Mutations in a minibinder against citrate lyase ACP

The target is citrate lyase ACP from a Spirochaetota bacterium.

Target sequence: MVEEPGFLLFPAWSCSVMEVSAGFMTKQDALVRFSDENCTLQLEVRSSVSGLFGKAVRKAAGEELSRLNVINGRVWIEDNHALDFVIRARIQAVVMEMREAGCKV

Starting binder sequence: MSVKEQFEAFFSFIRDMVKQQKKGIKKRDFLIIIKVFKDYWKEQMEEEGEDLEEYSKEIEEELEELMKLVEKIN

The two are predicted to dock like this:
């Protein structure tokens, strides 16, 4: 006879650590991932075109995160020549999804 | 990059995404990109409205068409 294992669900509604993403690594897009880690906001940018473009991506993402009042968590951006509006839109997408899931970010 | 060039890049980007129906594309992500561009367009109309007025109707019509296409995404 096989008995089902008992298991207990504890704080199932807690958003202690969660990751969401928006975008793709295709041409002129960027893959943005956002984790609600309990840490001061960390922003990591990897661009297929190093140098000046990576700085522009970091600036756009940082400004958008600031406008959205994001002060905690980890954001990872993998850029493939994304324009400014794309970077800002992908940032908005992950922040909104994280907040809709009930995570405090 | 000029406002006209950004307008063309925006619509080209969105139409490519819609026509190719890339895997995992969320309807919300399309709506957000459109909103980001509409906010940018509003700011540009405040700065250069006279120079951009001839494109205003075309832009609004293109945005309406994009919204209809996006509404069909699951």
């Amino acid at each position: 006879m096989v008995e089902e294992p008992g298991f207990l669900l504890f704080p199932a509604w807690s958003c202690s650590v969660m990751e969401v993403s928006a975008g793709f690594m295709t041409k002129q897009d960027a893959l943005v991932r956002f984790s609600d880690e309990n840490c001061t906001l960390q922003l990591e940018v990897r661009s297929s075109v190093s140098g000046l473009f990576g700085k522009a991506v970091r600036k756009a993402a940082g400004e958008e995160l600031s406008r959205l009042n994001v002060i905690n968590g980890r954001v990872w951006i993998e850029d493939n020549h994304a324009l400014d509006f794309v970077i800002r839109a992908r940032i908005q997408a992950v922040v909104m999804e994280m907040r809709e899931a009930g995570c405090k970010v | 990059m000029s406002v006209k060039e950004q307008f063309e890049a925006f619509f080209s980007f969105i139409r490519d995404m819609v026509k190719q129906q890339k895997k995992g594309i969320k309807k919300r992500d399309f709506l957000i990109i459109i909103k980001v561009f509409k906010d940018y367009w509003k700011e540009q109309m405040e700065e250069e409205g006279e120079d951009l007025e001839e494109y205003s109707k075309e832009i609004e019509e293109e945005l309406e068409e994009l919204m209809k296409l996006v509404e069909k995404i699951n």

All structures and binding effects described here are computational predictions, and none comes from experiment.

1. The first variant combines A to L at position 9 with I to L at position 33. Binder A9 grazes target L83 and F85, while I33, in helix 2, rests on F85 and A89. There is reason to expect that the pair strengthens binding, and the variant becomes the parent sequence. L9 remains peripheral, but L33 reaches target V86, A89 and R90, and binder Y40 gains contact with F85. Leucine's shape may suit this patch better, although neither mutation is tested alone.

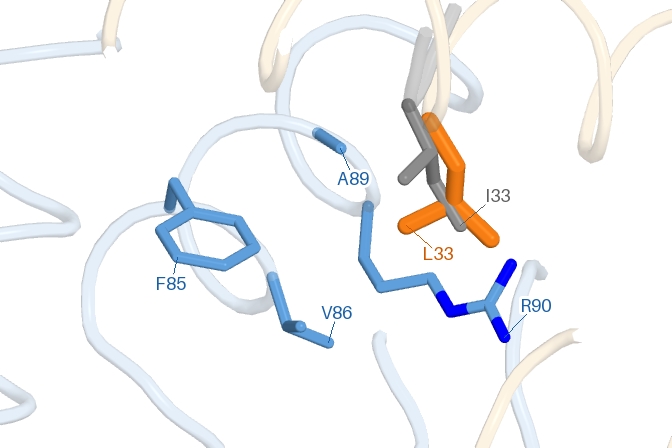
I to L at position 33 beside target F85, V86, A89 and R90, with the old side chain gray, the new one orange and target residues blue. In every panel, a dashed line is a polar contact in that particular model; some don't hold up in repeat predictions, and the text doesn't count them.

2. The mutations are F to L at position 10, which contacts target F85 from helix 1, and I to V at position 32, which covers target A89, Q92, A93 and M96. The sequence containing them is predicted to bind more loosely and is dropped. Both positions keep their partners, so the smaller side chains may simply fill the space less well.

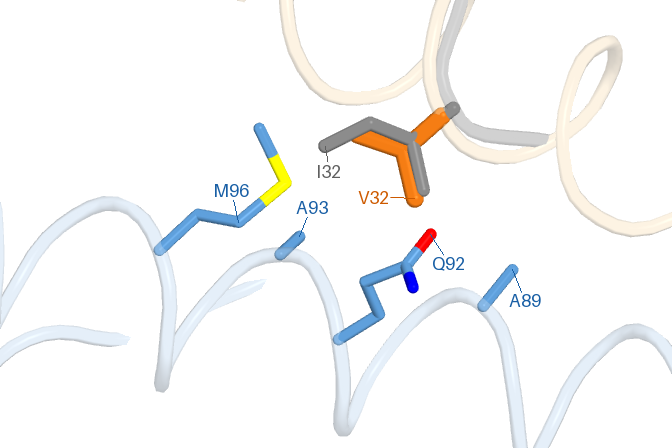
I to V at position 32, with target A89, Q92, A93 and M96.

3. K to Y at position 23, a loop site skimming target F24, accompanies L to K at position 33, which lies against target V86, A89 and R90. Against the parent sequence, this variant loses heavily on predicted affinity and is set aside. No reliable binding mode emerges. Placing lysine's charge on a largely nonpolar patch near R90 is a plausible cause.

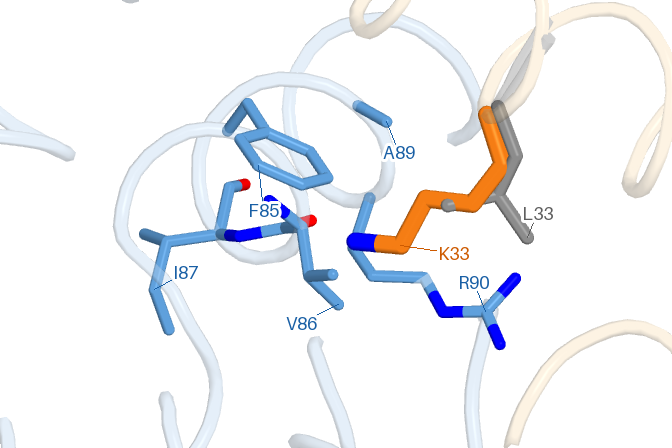
L to K at position 33, overlaid on the parent's pose, near target F85, V86, A89 and R90.

4. I to V at position 32 is paired with L to Q at position 33, altering both neighbours that rest on target A89. The pair is expected to weaken binding and is not kept. V32 loses target A93, and Q33 loses R90 while hydrogen bonding to the backbone of F85. That bond apparently cannot offset the reduced nonpolar packing.

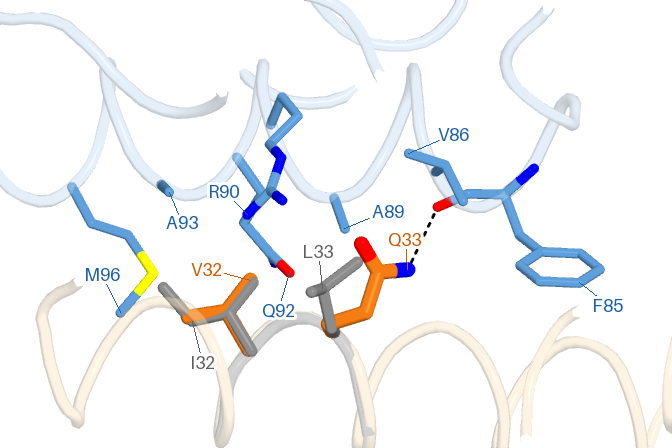
I to V at position 32 and L to Q at position 33, with target F85, V86, A89, R90 and A93.

5. This variant carries M to D at position 17 and G to L at position 24. Binder M17 leans on target F24, which G24 only brushes. The sequence is predicted to bind about as tightly, and the parent stays. D17 grazes target T26 and L24 remains marginal. Binder F10 gains target Q28 and V86 while Y40 loses F85, so gains and losses may cancel.

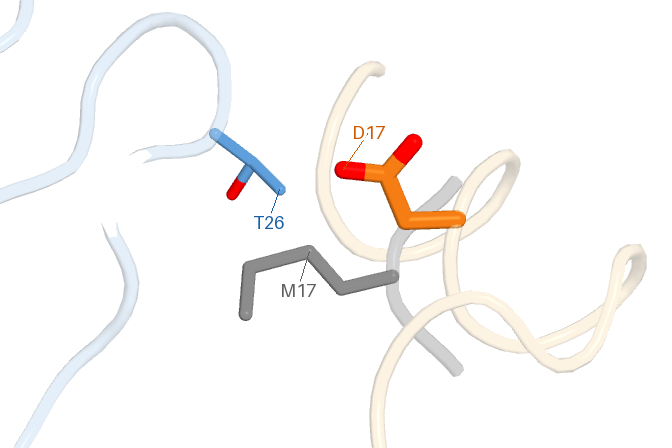
M to D at position 17 near target T26, with the parent overlaid on the new pose.

6. In the binder's loop, I to L at position 25 joins K to T at position 26. I25 contacts target F24, while K26 forms a salt bridge with target E97 and a hydrogen bond to the S21 backbone. The variant falls far behind its parent in predicted affinity and is discarded. L25 still meets F24, but T26 has no lasting partner. Losing the charge pair is the likelier cause, since threonine is short and neutral.

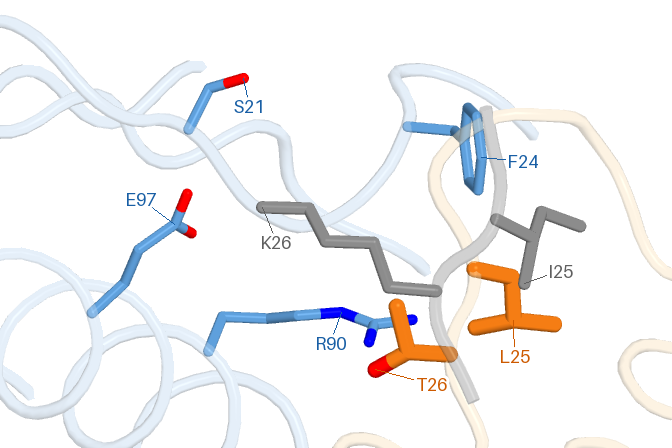
I to L at position 25 and K to T at position 26, with target S21, F24 and E97.

7. Helix 2 receives V to H at position 36 and Y to F at position 40. Both original residues touch target F85, and V36 also touches A89. There is reason to expect stronger binding, and this variant becomes the parent sequence. H36 keeps those contacts, adds target R88 and hydrogen bonds to Q92, while F40 stays on F85. Histidine's ring may help by offering both a packing surface and polar nitrogens, even though binder K35 now approaches the like-charged target R67.

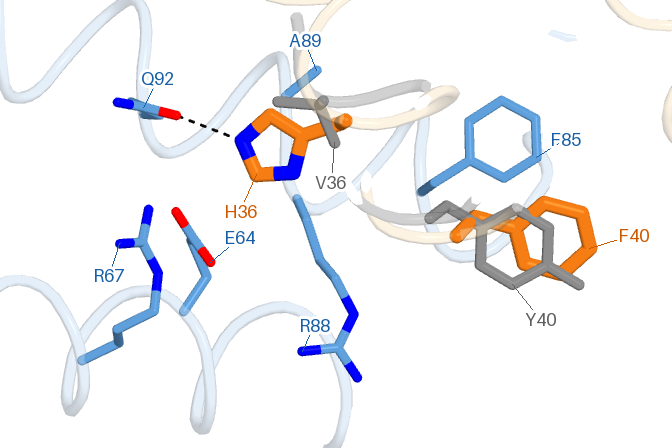
V to H at position 36 and Y to F at position 40, with target F85, R88, A89 and Q92.

8. M to H at position 1, which skims target L83, is combined with L to A at position 33, on target V86, A89 and R90. The resulting sequence binds more loosely in the prediction and is not retained. H1 stays marginal, while A33 only grazes A89. A methyl group is probably too small to replace leucine here.

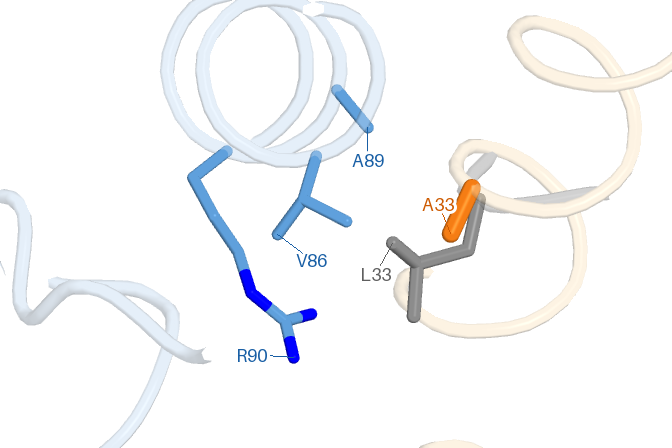
L to A at position 33, with target V86, A89 and R90.

9. The mutations are F to Q at position 13, which spans target Q28, D29 and V86, and F to M at position 37, which contacts target F85. The variant loses to its parent on predicted affinity and is dropped. Q13 hydrogen bonds to the backbone of target K27 and Q28 but gives up D29 and V86, while M37 remains on F85. Removing either aromatic ring could explain the decline.

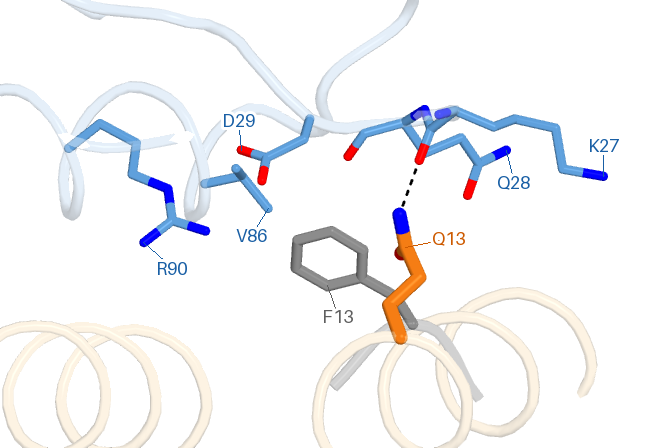
F to Q at position 13, with target K27, Q28, D29 and V86.

10. F to Y at position 13, again beside target Q28, D29 and V86, accompanies H to A at position 36, which touches target F85, R88, A89 and Q92. Weaker binding is expected, so the parent stands. Y13 hydrogen bonds to D29 but leaves Q28 and V86, and A36 retains only F85. The lost packing at both sites seems to outweigh the new bond.

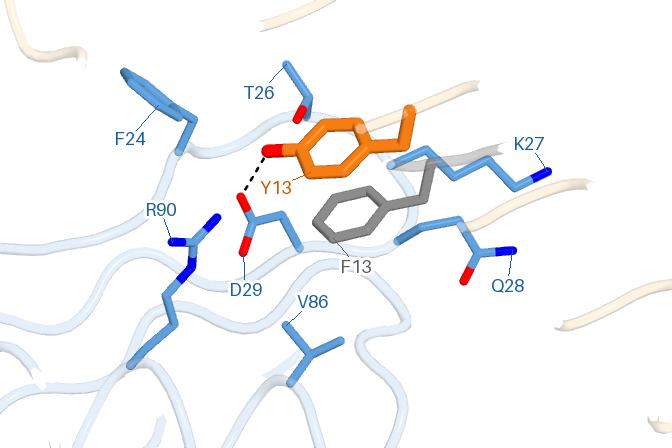
F to Y at position 13, with target Q28, D29 and V86.

11. M to L at position 1, at the edge of target L83, is paired with H to V at position 36, the site bonded to target Q92. This sequence is predicted to bind less tightly and is set aside. L1 remains marginal, while V36 lacks the contacts with R88 and Q92. Because binder F40 is still present, the result suggests that histidine contributed to the gain in variant 7.

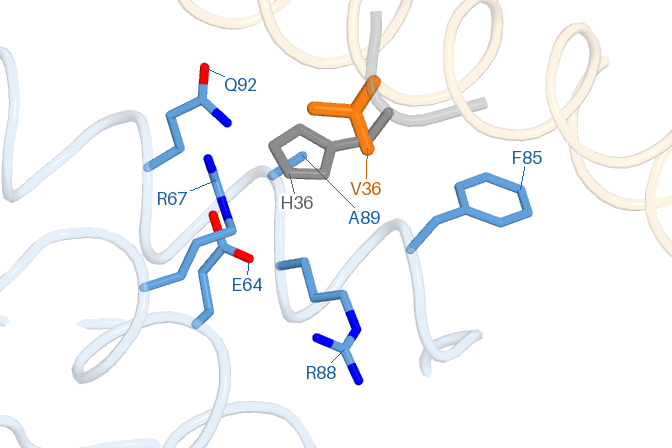
H to V at position 36, with target F85, R88, A89 and Q92.

12. F to Y at position 37 and F to M at position 40 alter neighbouring rings on target F85. The variant loses by a wide margin on predicted affinity and is discarded. Its placement on the target is uncertain. An added hydroxyl or a missing ring may disrupt the aromatic cluster, but the two effects cannot be separated.

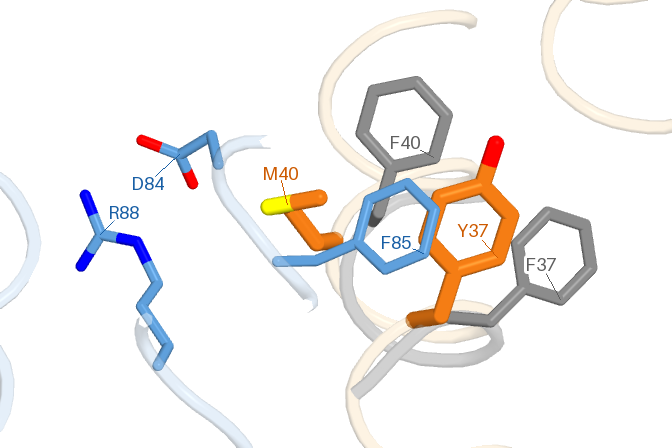
F to Y at position 37 and F to M at position 40, overlaid on the parent's pose, with target D84, F85 and R88.

13. The sole mutation is K to P at position 22, a loop residue with no persistent target contact in the parent. It is expected to strengthen binding and is carried into the new parent sequence. P22 sits against target F24. Proline's nonpolar ring suits an aromatic partner, and its rigidity may also steady the loop.

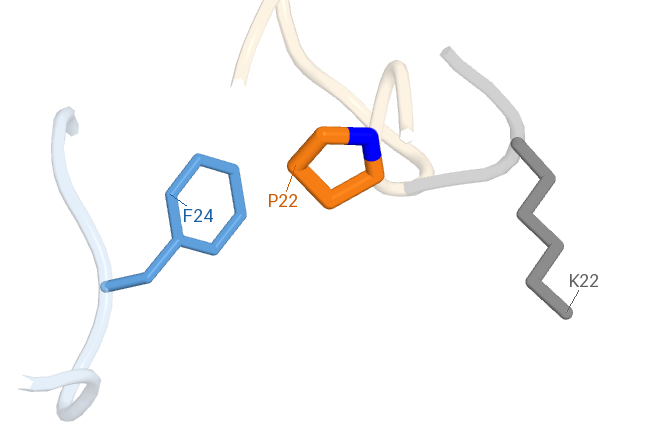
K to P at position 22 beside target F24, with the parent overlaid on the new pose.

14. F to Q at position 37 replaces, on its own, a ring resting on target F85. The sequence is predicted to bind far more loosely and is not kept. The model finds no dependable arrangement of the complex. Together with variants 9 and 12, this suggests that the site prefers a large, wholly nonpolar side chain.

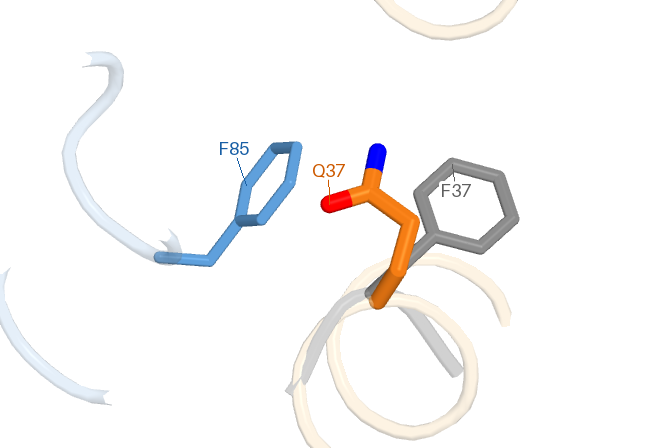
F to Q at position 37, overlaid on the parent's pose, beside target F85.

15. M to L at position 17, on target F24, joins R to E at position 28, which lies on target M96 and forms a salt bridge with E100. The variant trails its parent badly in predicted affinity and is dropped. No trustworthy complex results. Repulsion between binder E28 and target E97 and E100 is the likely reason, particularly as position 17 accepts a more drastic change in variant 5.

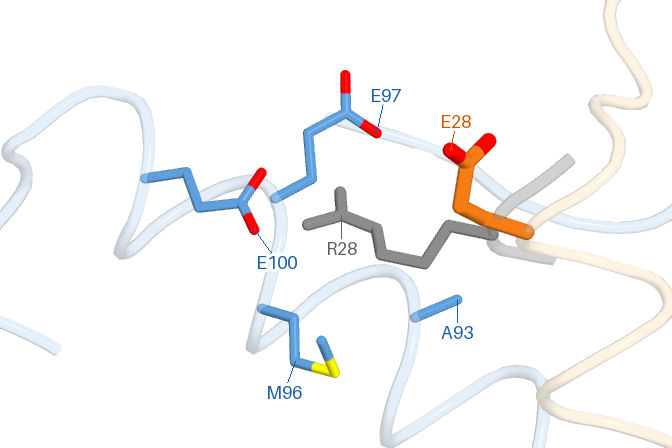
R to E at position 28, with target M96, E97 and E100.

16. M to Q at position 1, bordering target L83, accompanies F to L at position 13, on target Q28, D29 and V86. There is reason to expect weaker binding, and the parent is retained. Q1 stays marginal, L13 keeps only D29, and binder I25 loses target F24. As with glutamine and tyrosine, the replacement no longer reaches V86, which may account for the loss.

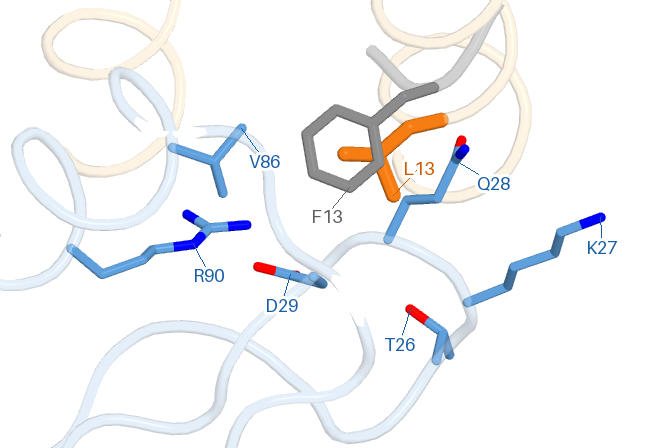
F to L at position 13, with target Q28, D29 and V86.

The best design is variant 13, which carries L9, P22, L33, H36 and F40. It has a confidently modelled interface and is predicted to bind far more strongly than the starting binder.

Final binder sequence: MSVKEQFELFFSFIRDMVKQQPKGIKKRDFLILIKHFKDFWKEQMEEEGEDLEEYSKEIEEELEELMKLVEKIN

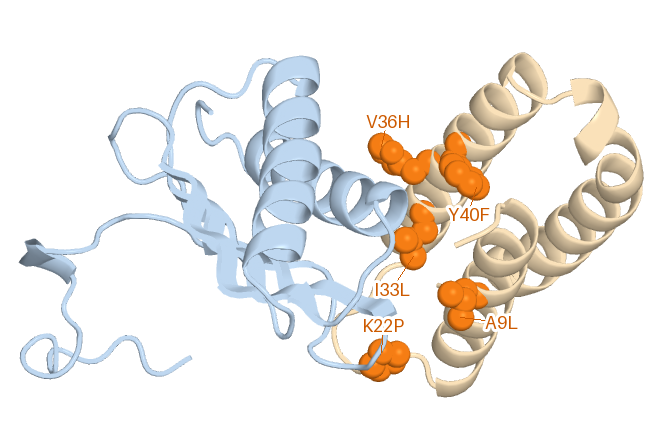
The final complex, with the target pale blue, the binder pale orange and side chains that differ from the start as orange spheres.

The predictions favor a nonpolar centre, with binder F10, F37 and F40 around target F85, F13 reaching V86, and I32 and L33 covering the helix around A89. They also favor histidine at position 36, which can pack and hydrogen bond to target Q92, and proline at position 22 against target F24. At the edge, positively charged binder K26 and R28 complement target E97 and E100.

The same predictions argue against shrinking the central side chains, trading their packing for hydrogen bonds, placing polar groups at positions 33 or 37, and removing or reversing the charges at 26 and 28. Support is most direct for P22 and F37, the only positions mutated alone.